Side chain swaps in a nanobody against a DUF1883 domain-containing protein

The target is a DUF1883 domain-containing protein: MKFVHQREHLNEDDLVVIECSQTCNIRLMNDANFRSFKNGGRHTYHGGAFDKFPAKIAAPSTGFWNITIDTSGRKPSANAGHKPQFTHSIKIVRRSTSRLS

The starting binder is a nanobody (VHH): QLQLVESGGGLVQAGGSLRLSCTASGSVYEMGWFRQGPGKEREFVASILISDRSTYYVDSVKGRFTISRDNAKNTLYLQMNSLKSEDTAVYYCAAIEIGSEGLFRHWGKGTRVTVSS

Modelled complex:
Amino acid sequence: MKFVHQREHLNEDDLVVIECSQTCNIRLMNDANFRSFKNGGRHTYHGGAFDKFPAKIAAPSTGFWNITIDTSGRKPSANAGHKPQFTHSIKIVRRSTSRLS
Amino acid sequence: QLQLVESGGGLVQAGGSLRLSCTASGSVYEMGWFRQGPGKEREFVASILISDRSTYYVDSVKGRFTISRDNAKNTLYLQMNSLKSEDTAVYYCAAIEIGSEGLFRHWGKGTRVTVSS
Repeated sequence: MKFVHQREHLNEDDLVVIECSQTCNIRLMNDANFRSFKNGGRHTYHGGAFDKFPAKIAAPSTGFWNITIDTSGRKPSANAGHKPQFTHSIKIVRRSTSRLS
Repeated sequence: QLQLVESGGGLVQAGGSLRLSCTASGSVYEMGWFRQGPGKEREFVASILISDRSTYYVDSVKGRFTISRDNAKNTLYLQMNSLKSEDTAVYYCAAIEIGSEGLFRHWGKGTRVTVSS
């Protein structure tokens, strides 16, 4: 399976902000679920299919999160025939650096 | 009972360099550095996976900081170059134990880094 992957350490409520050139699947997974995802096994994740951008997903808890983007099960639109390739960006917007309580 | 002991903090002028060290007493899945500046949360700085030596950095330190590990000495290093006043913080060594999968549960006592202008 072909996918974009970026592993980031996130604090709870840090925002993952994603742009894609087309409808895509965006998942946040811990390391265990990401291993299962890679191996074609059962996994859980946060996110899903997005067709409007920017897509914004809050980190559910503090820790390492695996951000994946793929277009599996989705076909490029014929009306988008002038887009030669899938493009994307991933930005992390950190919440306030004030101490959590 | 994993123990982490940091050293190498100190006072340095902006543009200068420091190298932090951390010795771990046992086996780990991943080791890394966090820092806490005045009035701020502890933030992730960098980490290294023990199995394949993959490294991860927060954007603000990329190109300036280098994480590495000496497997023979079970020692983690953070080479900090081109230091800025914003890098002033207490730096903590941290580890993810085998089986913890992405959660830093072991922490050193910290070493203070002060970057003066």

The site spans the target's strand residues R7, H9 and F64 and its helical residues D31, A32 and R35. The nanobody surrounds target F64 with E30, F44, Y56, I96 and F104, while its E30 and E101 form salt bridges with target R7 and R35, respectively. Numbering runs sequentially along each chain, without an antibody scheme. All structures and outcomes here are computed, and none has been checked in the lab.

Each mutant is compared with its parent, the best design so far.

What does I to Y at position 96 do? It is predicted to diminish binding sharply. The binder's isoleucine rests against target F64, and the mutant has no reliable pose. The larger ring may be hard to accommodate in this particular parent.

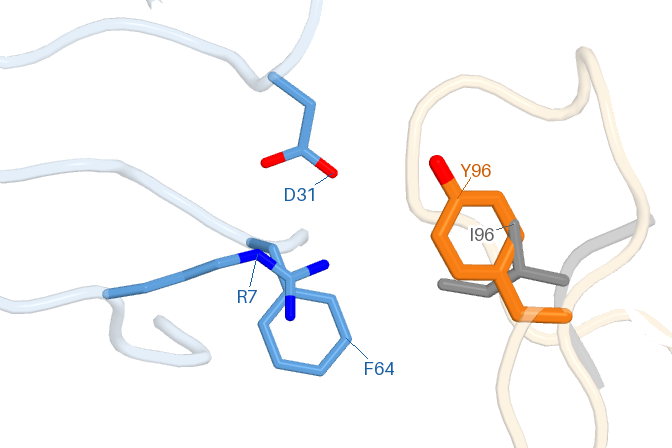
I to Y at position 96, with the old side chain gray, the new one orange, and target R7, D31 and F64 blue. In every panel, a dashed line is a polar contact in that particular model; the discussion ignores those that don't recur across predictions.

How about Y to F at position 56? Predicted binding is reduced. The binder's tyrosine lies against target R7 and F64, but with phenylalanine the docking becomes uncertain. Only the hydroxyl is removed, which suggests that it matters, though no specific hydrogen bond explains why.

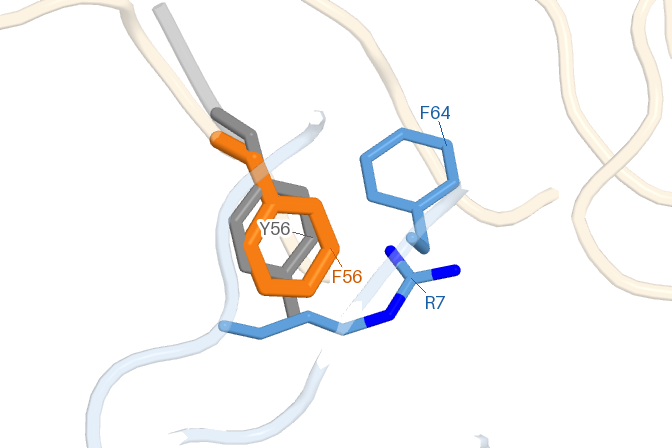
Y to F at position 56, beside target R7 and F64.

What follows from S to P at position 100? The swap is computed to be unfavorable. The serine has no consistent target contact, so lost contacts cannot explain this. Proline may restrict the loop to an unsuitable shape.

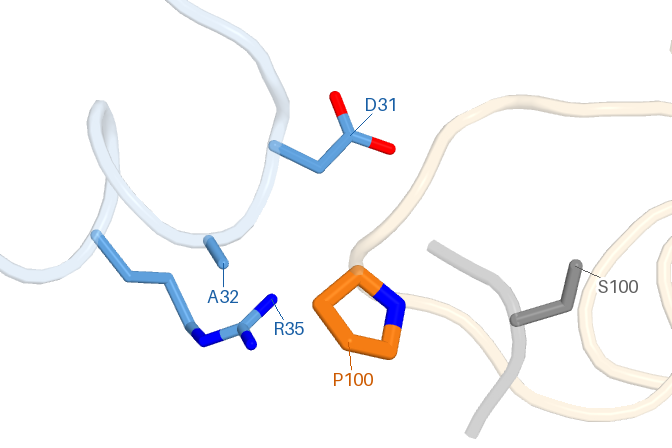
S to P at position 100, overlaid on the parent's pose near target D31, A32 and R35.

What if Y to N at position 29, L to R at position 49 and G to N at position 102 come together? The mutant is far inferior by the score and cannot be placed reliably. In the parent, Y29 grazes target D31 and R35, L49 grazes target R7, and G102 shares a backbone hydrogen bond with target F64. The new arginine might repel target R7, but no single swap can be blamed.

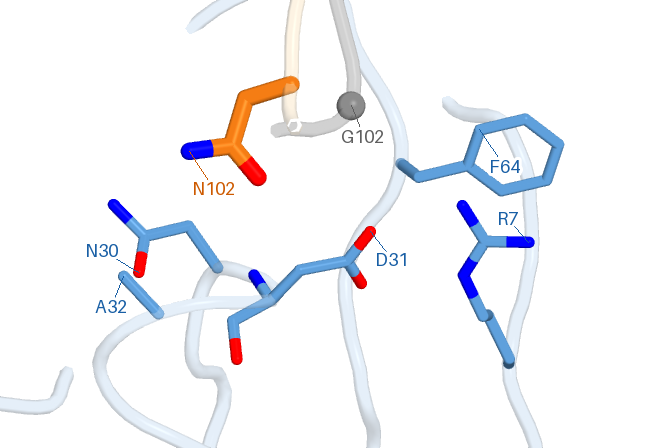
G to N at position 102, overlaid on the parent's pose near target N30, D31 and F64.

Does E to D at position 30 matter? The modelled interaction gets much weaker. Binder E30 pairs with target R7 and leans on F64, despite the like charge of target D31 nearby. Aspartate keeps the charge but is one carbon shorter, so reach probably counts.

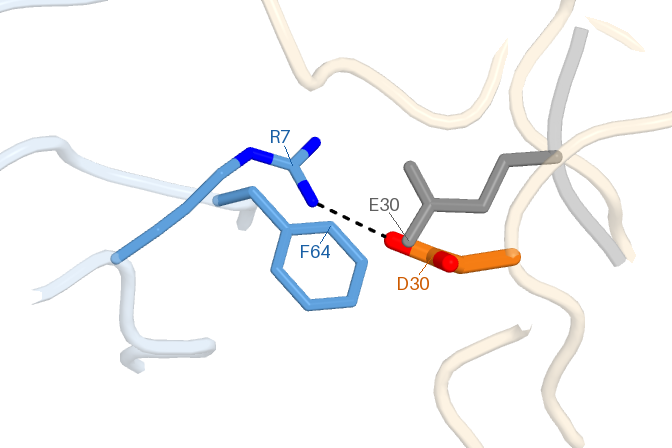
E to D at position 30, beside target R7 and F64.

How does L to Y at position 49 fare? Predicted binding is greatly reduced. The leucine only brushes target R7, and the mutant finds no dependable pose. There may be too little room for a rigid ring.

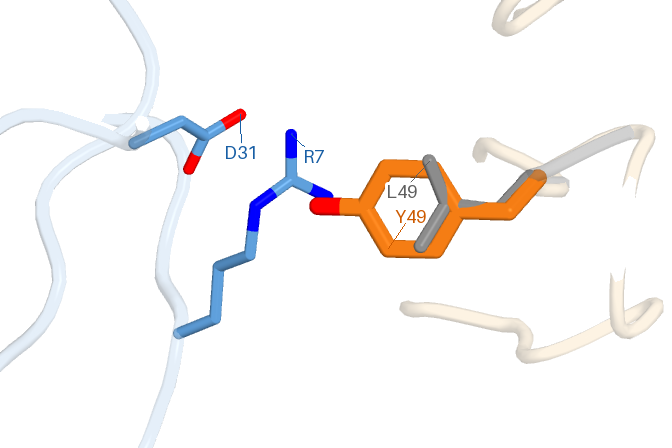
L to Y at position 49, overlaid on the parent's pose near target R7 and D31.

What about Y to D at position 56, E to D at position 101 and F to L at position 104? Together they are computed to be unfavorable. The binder gives up one ring against target R7 and F64 and another against H9 and F64, and it shortens the acid that reaches target R35. Any of these could contribute.

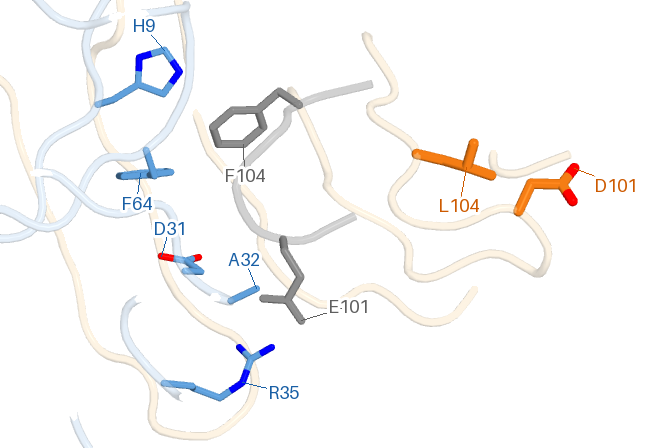
E to D at position 101 and F to L at position 104, overlaid on the parent's pose near target H9, R35 and F64.

And F to Y at position 104? This is predicted to diminish binding severely. The phenylalanine nestles against target H9 and F64. An added hydroxyl may crowd that spot or be buried without a partner, though the mutant's pose is too uncertain to tell.

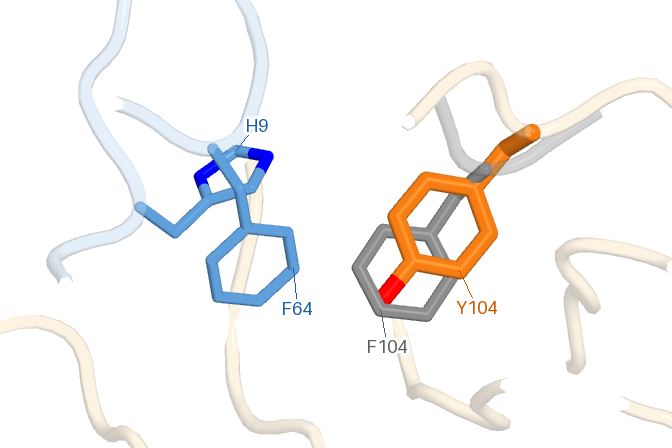
F to Y at position 104, beside target H9 and F64.

What comes of I to G at position 96, L to M at position 103 and F to S at position 104? The modelled interaction gets far weaker. Binder I96 and F104 both cover target F64, while binder L103 just skims target T62 and G63. Lost hydrophobic cover is a plausible cause, but the swaps are not separated.

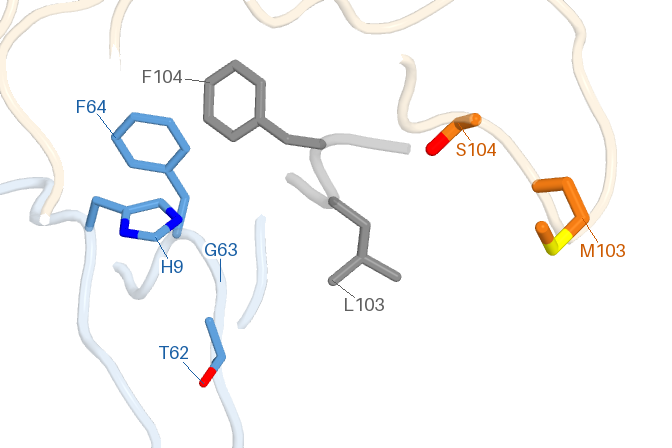
F to S at position 104 and L to M at position 103, overlaid on the parent's pose near target H9, T62, G63 and F64.

What does Y to D at position 56 do alone? It is computed to be highly unfavorable. A short, charged group is probably a poor substitute for a ring spanning target R7 and F64. The contacts do not explain why the earlier triple mutant containing this swap suffers less.

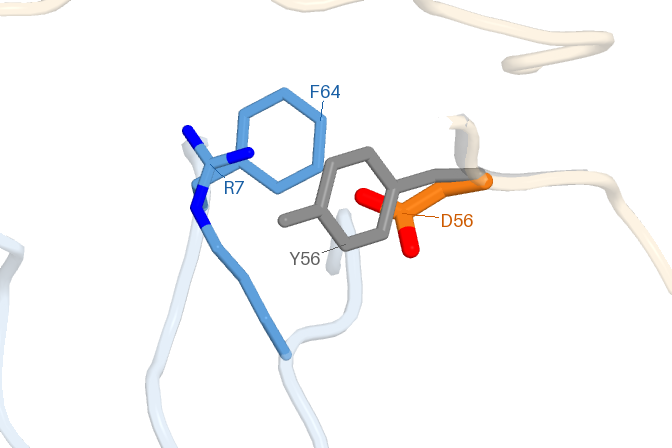
Y to D at position 56, overlaid on the parent's pose near target R7 and F64.

And Y to A at position 56? Predicted binding is again greatly reduced. Alanine adds no charge, so losing the ring's broad contact with target R7 and F64 seems costly in itself.

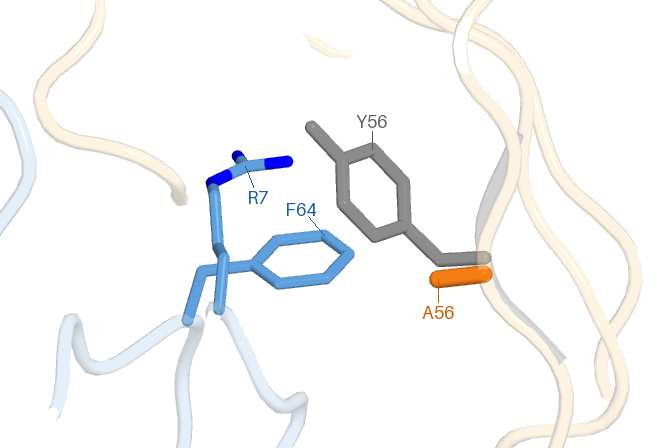
Y to A at position 56, beside target R7 and F64.

Where does E to T at position 30 lead? The mutant is far inferior by the score, with no settled pose. Threonine is short and neutral, and cannot reproduce the glutamate's salt bridge to target R7, which is a likely reason.

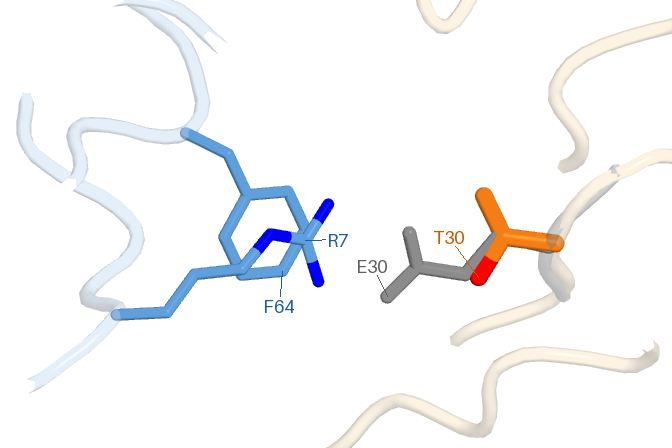
E to T at position 30, overlaid on the parent's pose near target R7 and F64.

What does G to N at position 102 do alone? It is predicted to boost binding, and this mutant becomes the parent. Asparagine keeps the backbone hydrogen bond to target F64 and adds packing against target N30 and F64, apparently filling space that glycine leaves empty. Binder Y29 also gains a hydrogen bond to target D31. The earlier loss with this swap therefore probably involves its companions at positions 29 and 49.

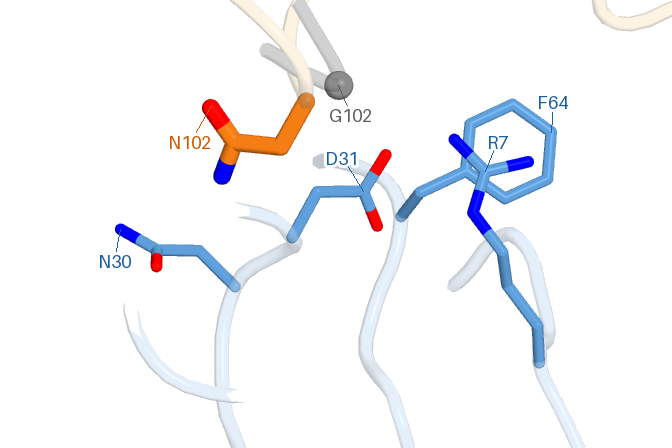
G to N at position 102, beside target R7, N30, D31 and F64.

How does E to N at position 30 fare? The modelled interaction gets much weaker. Asparagine is polar but lacks both the charge and the length that glutamate brings to target R7. With the aspartate and threonine results, this points to a need for a long acidic side chain.

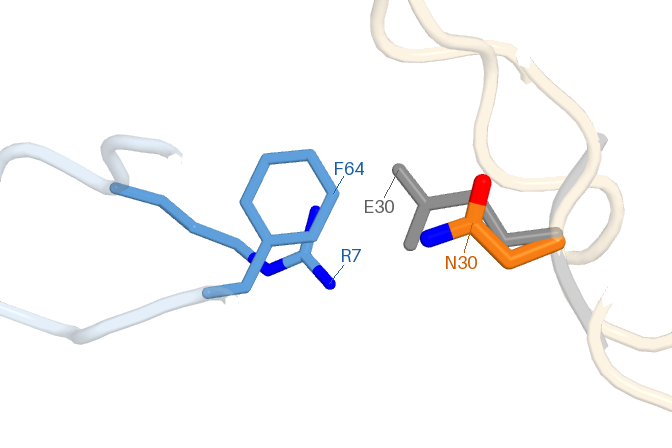
E to N at position 30, overlaid on the parent's pose near target R7 and F64.

What about I to D at position 96, E to M at position 101 and N to H at position 102? The set is computed to be strongly unfavorable. In the parent, I96 and N102 touch target F64, while E101 bonds to the backbone of target A32 and pairs with R35. A charge beside the target's ring could be costly, but three swaps and an uncertain pose leave the cause open.

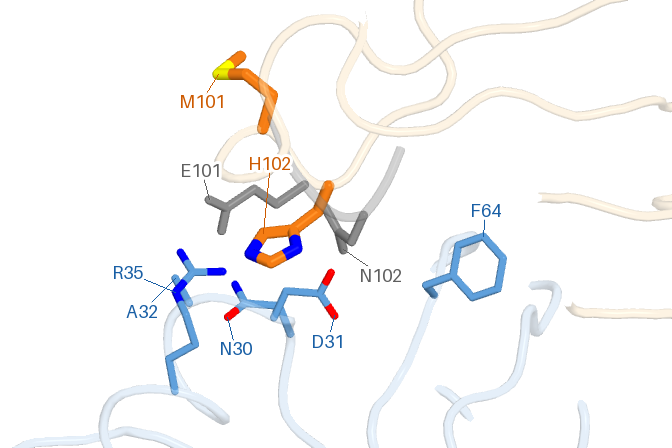
N to H at position 102 and E to M at position 101, overlaid on the parent's pose near target N30, A32, R35 and F64.

What happens with V to T at position 28, I to A at position 96 and N to I at position 102? Predicted binding is sharply reduced. Binder V28 has no lasting target contact, so suspicion falls on the other two swaps. Alanine offers target F64 less surface, and branched isoleucine may fit poorly where asparagine meets target N30 and F64.

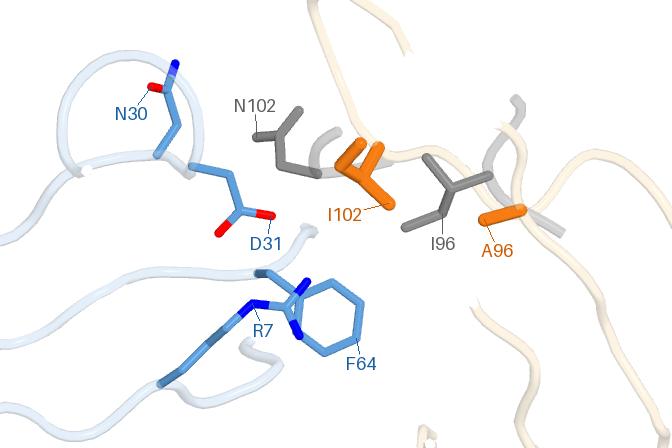
N to I at position 102 and I to A at position 96, beside target R7, N30, D31 and F64.

How about L to A at position 103? The mutant is superior by the score and becomes the parent, keeping N102. Leucine lightly touches target T62, and alanine lightly touches T62 and G63. So small a difference hardly explains the gain, though a smaller side chain may let the loop settle more easily.

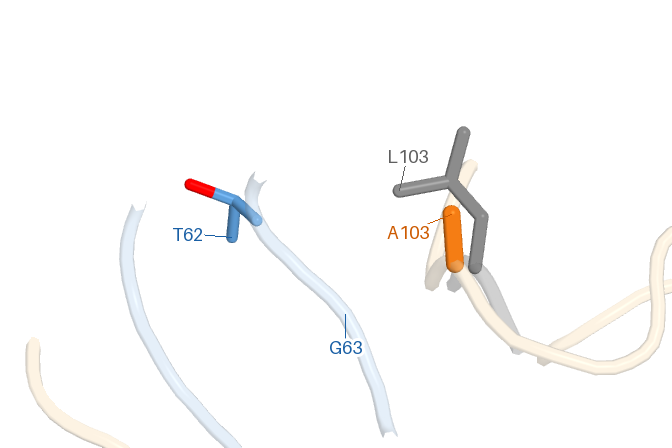
L to A at position 103, beside target T62 and G63.

What does G to P at position 99 do? Predicted binding is essentially unchanged, so the parent stays. Glycine makes no regular target contact, whereas proline brushes target D31, A32 and R35. Binder E101 meanwhile loses its salt bridge to target R35, and the two effects may cancel.

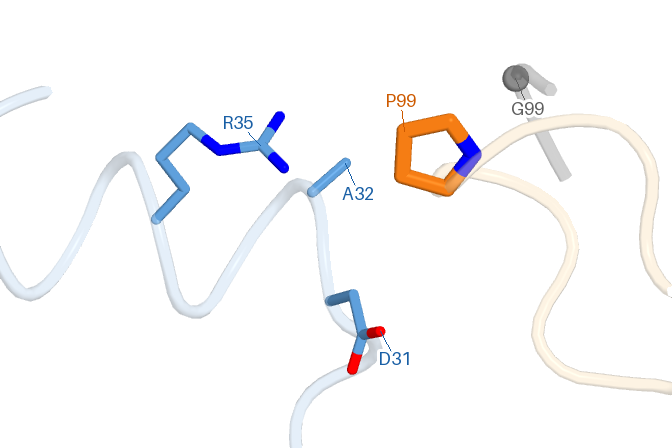
G to P at position 99, with the parent overlaid on the mutant's pose near target D31, A32 and R35.

What if I to Y at position 96, I to S at position 98 and G to P at position 99 are combined? Predicted binding is improved, and all three are kept. Where the parent's I96 only grazes target F64, Y96 hydrogen bonds to target R7. Binder P99 now presses against target D31, A32 and R35 and shares a backbone hydrogen bond with A32. Position 98 has no steady contact before or after.

Elsewhere, binder S100 gains a backbone hydrogen bond to target N30, while binder E101 loses its bridge to target R35 and binder F104 its packing on target H9. Alone, Y96 is very unfavorable in the starting design and P99 is neutral in this parent. A reshaped loop may let the tyrosine reach its partner, but no one swap can take the credit.

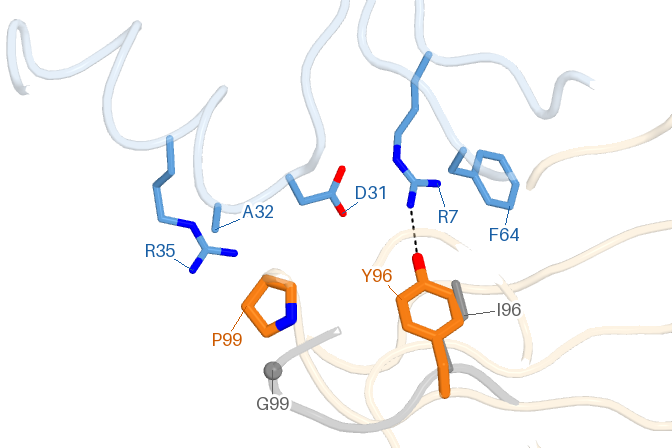
G to P at position 99 and I to Y at position 96, with the parent overlaid on the mutant's pose near target R7, D31, A32, R35 and F64.

The best design overall carries Y96, S98, P99, N102 and A103: QLQLVESGGGLVQAGGSLRLSCTASGSVYEMGWFRQGPGKEREFVASILISDRSTYYVDSVKGRFTISRDNAKNTLYLQMNSLKSEDTAVYYCAAYESPSENAFRHWGKGTRVTVSS

It is far superior to the start by the score, and its interface is predicted with confidence.

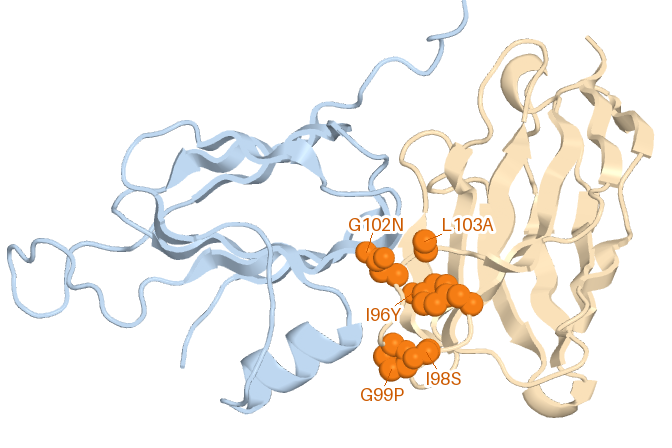
The final complex, with the target pale blue, the binder pale orange and side chains that differ from the start as orange spheres.

The predictions favor a binder that encloses target F64 and gives target R7 polar partners. That means glutamate at binder position 30, tyrosine at 56 and phenylalanine at 104, with asparagine at 102 adding packing to a backbone hydrogen bond. The binder's F34 and F44 cover target H9, though neither is varied here. Around the target's helix, the favored contacts come from binder Y29, P99 and the backbone of S100. A small alanine suits position 103, and tyrosine at 96 is favored only in the loop that also carries the other retained swaps.

The predictions argue against shortening the binder's acid at 30, removing the ring or hydroxyl at 56, placing tyrosine at 49 or 104, and putting proline at 100. Even conservative swaps can be costly around target R7 and F64, while swaps in the binder's loop from 96 to 103 are best judged in combination as well as alone.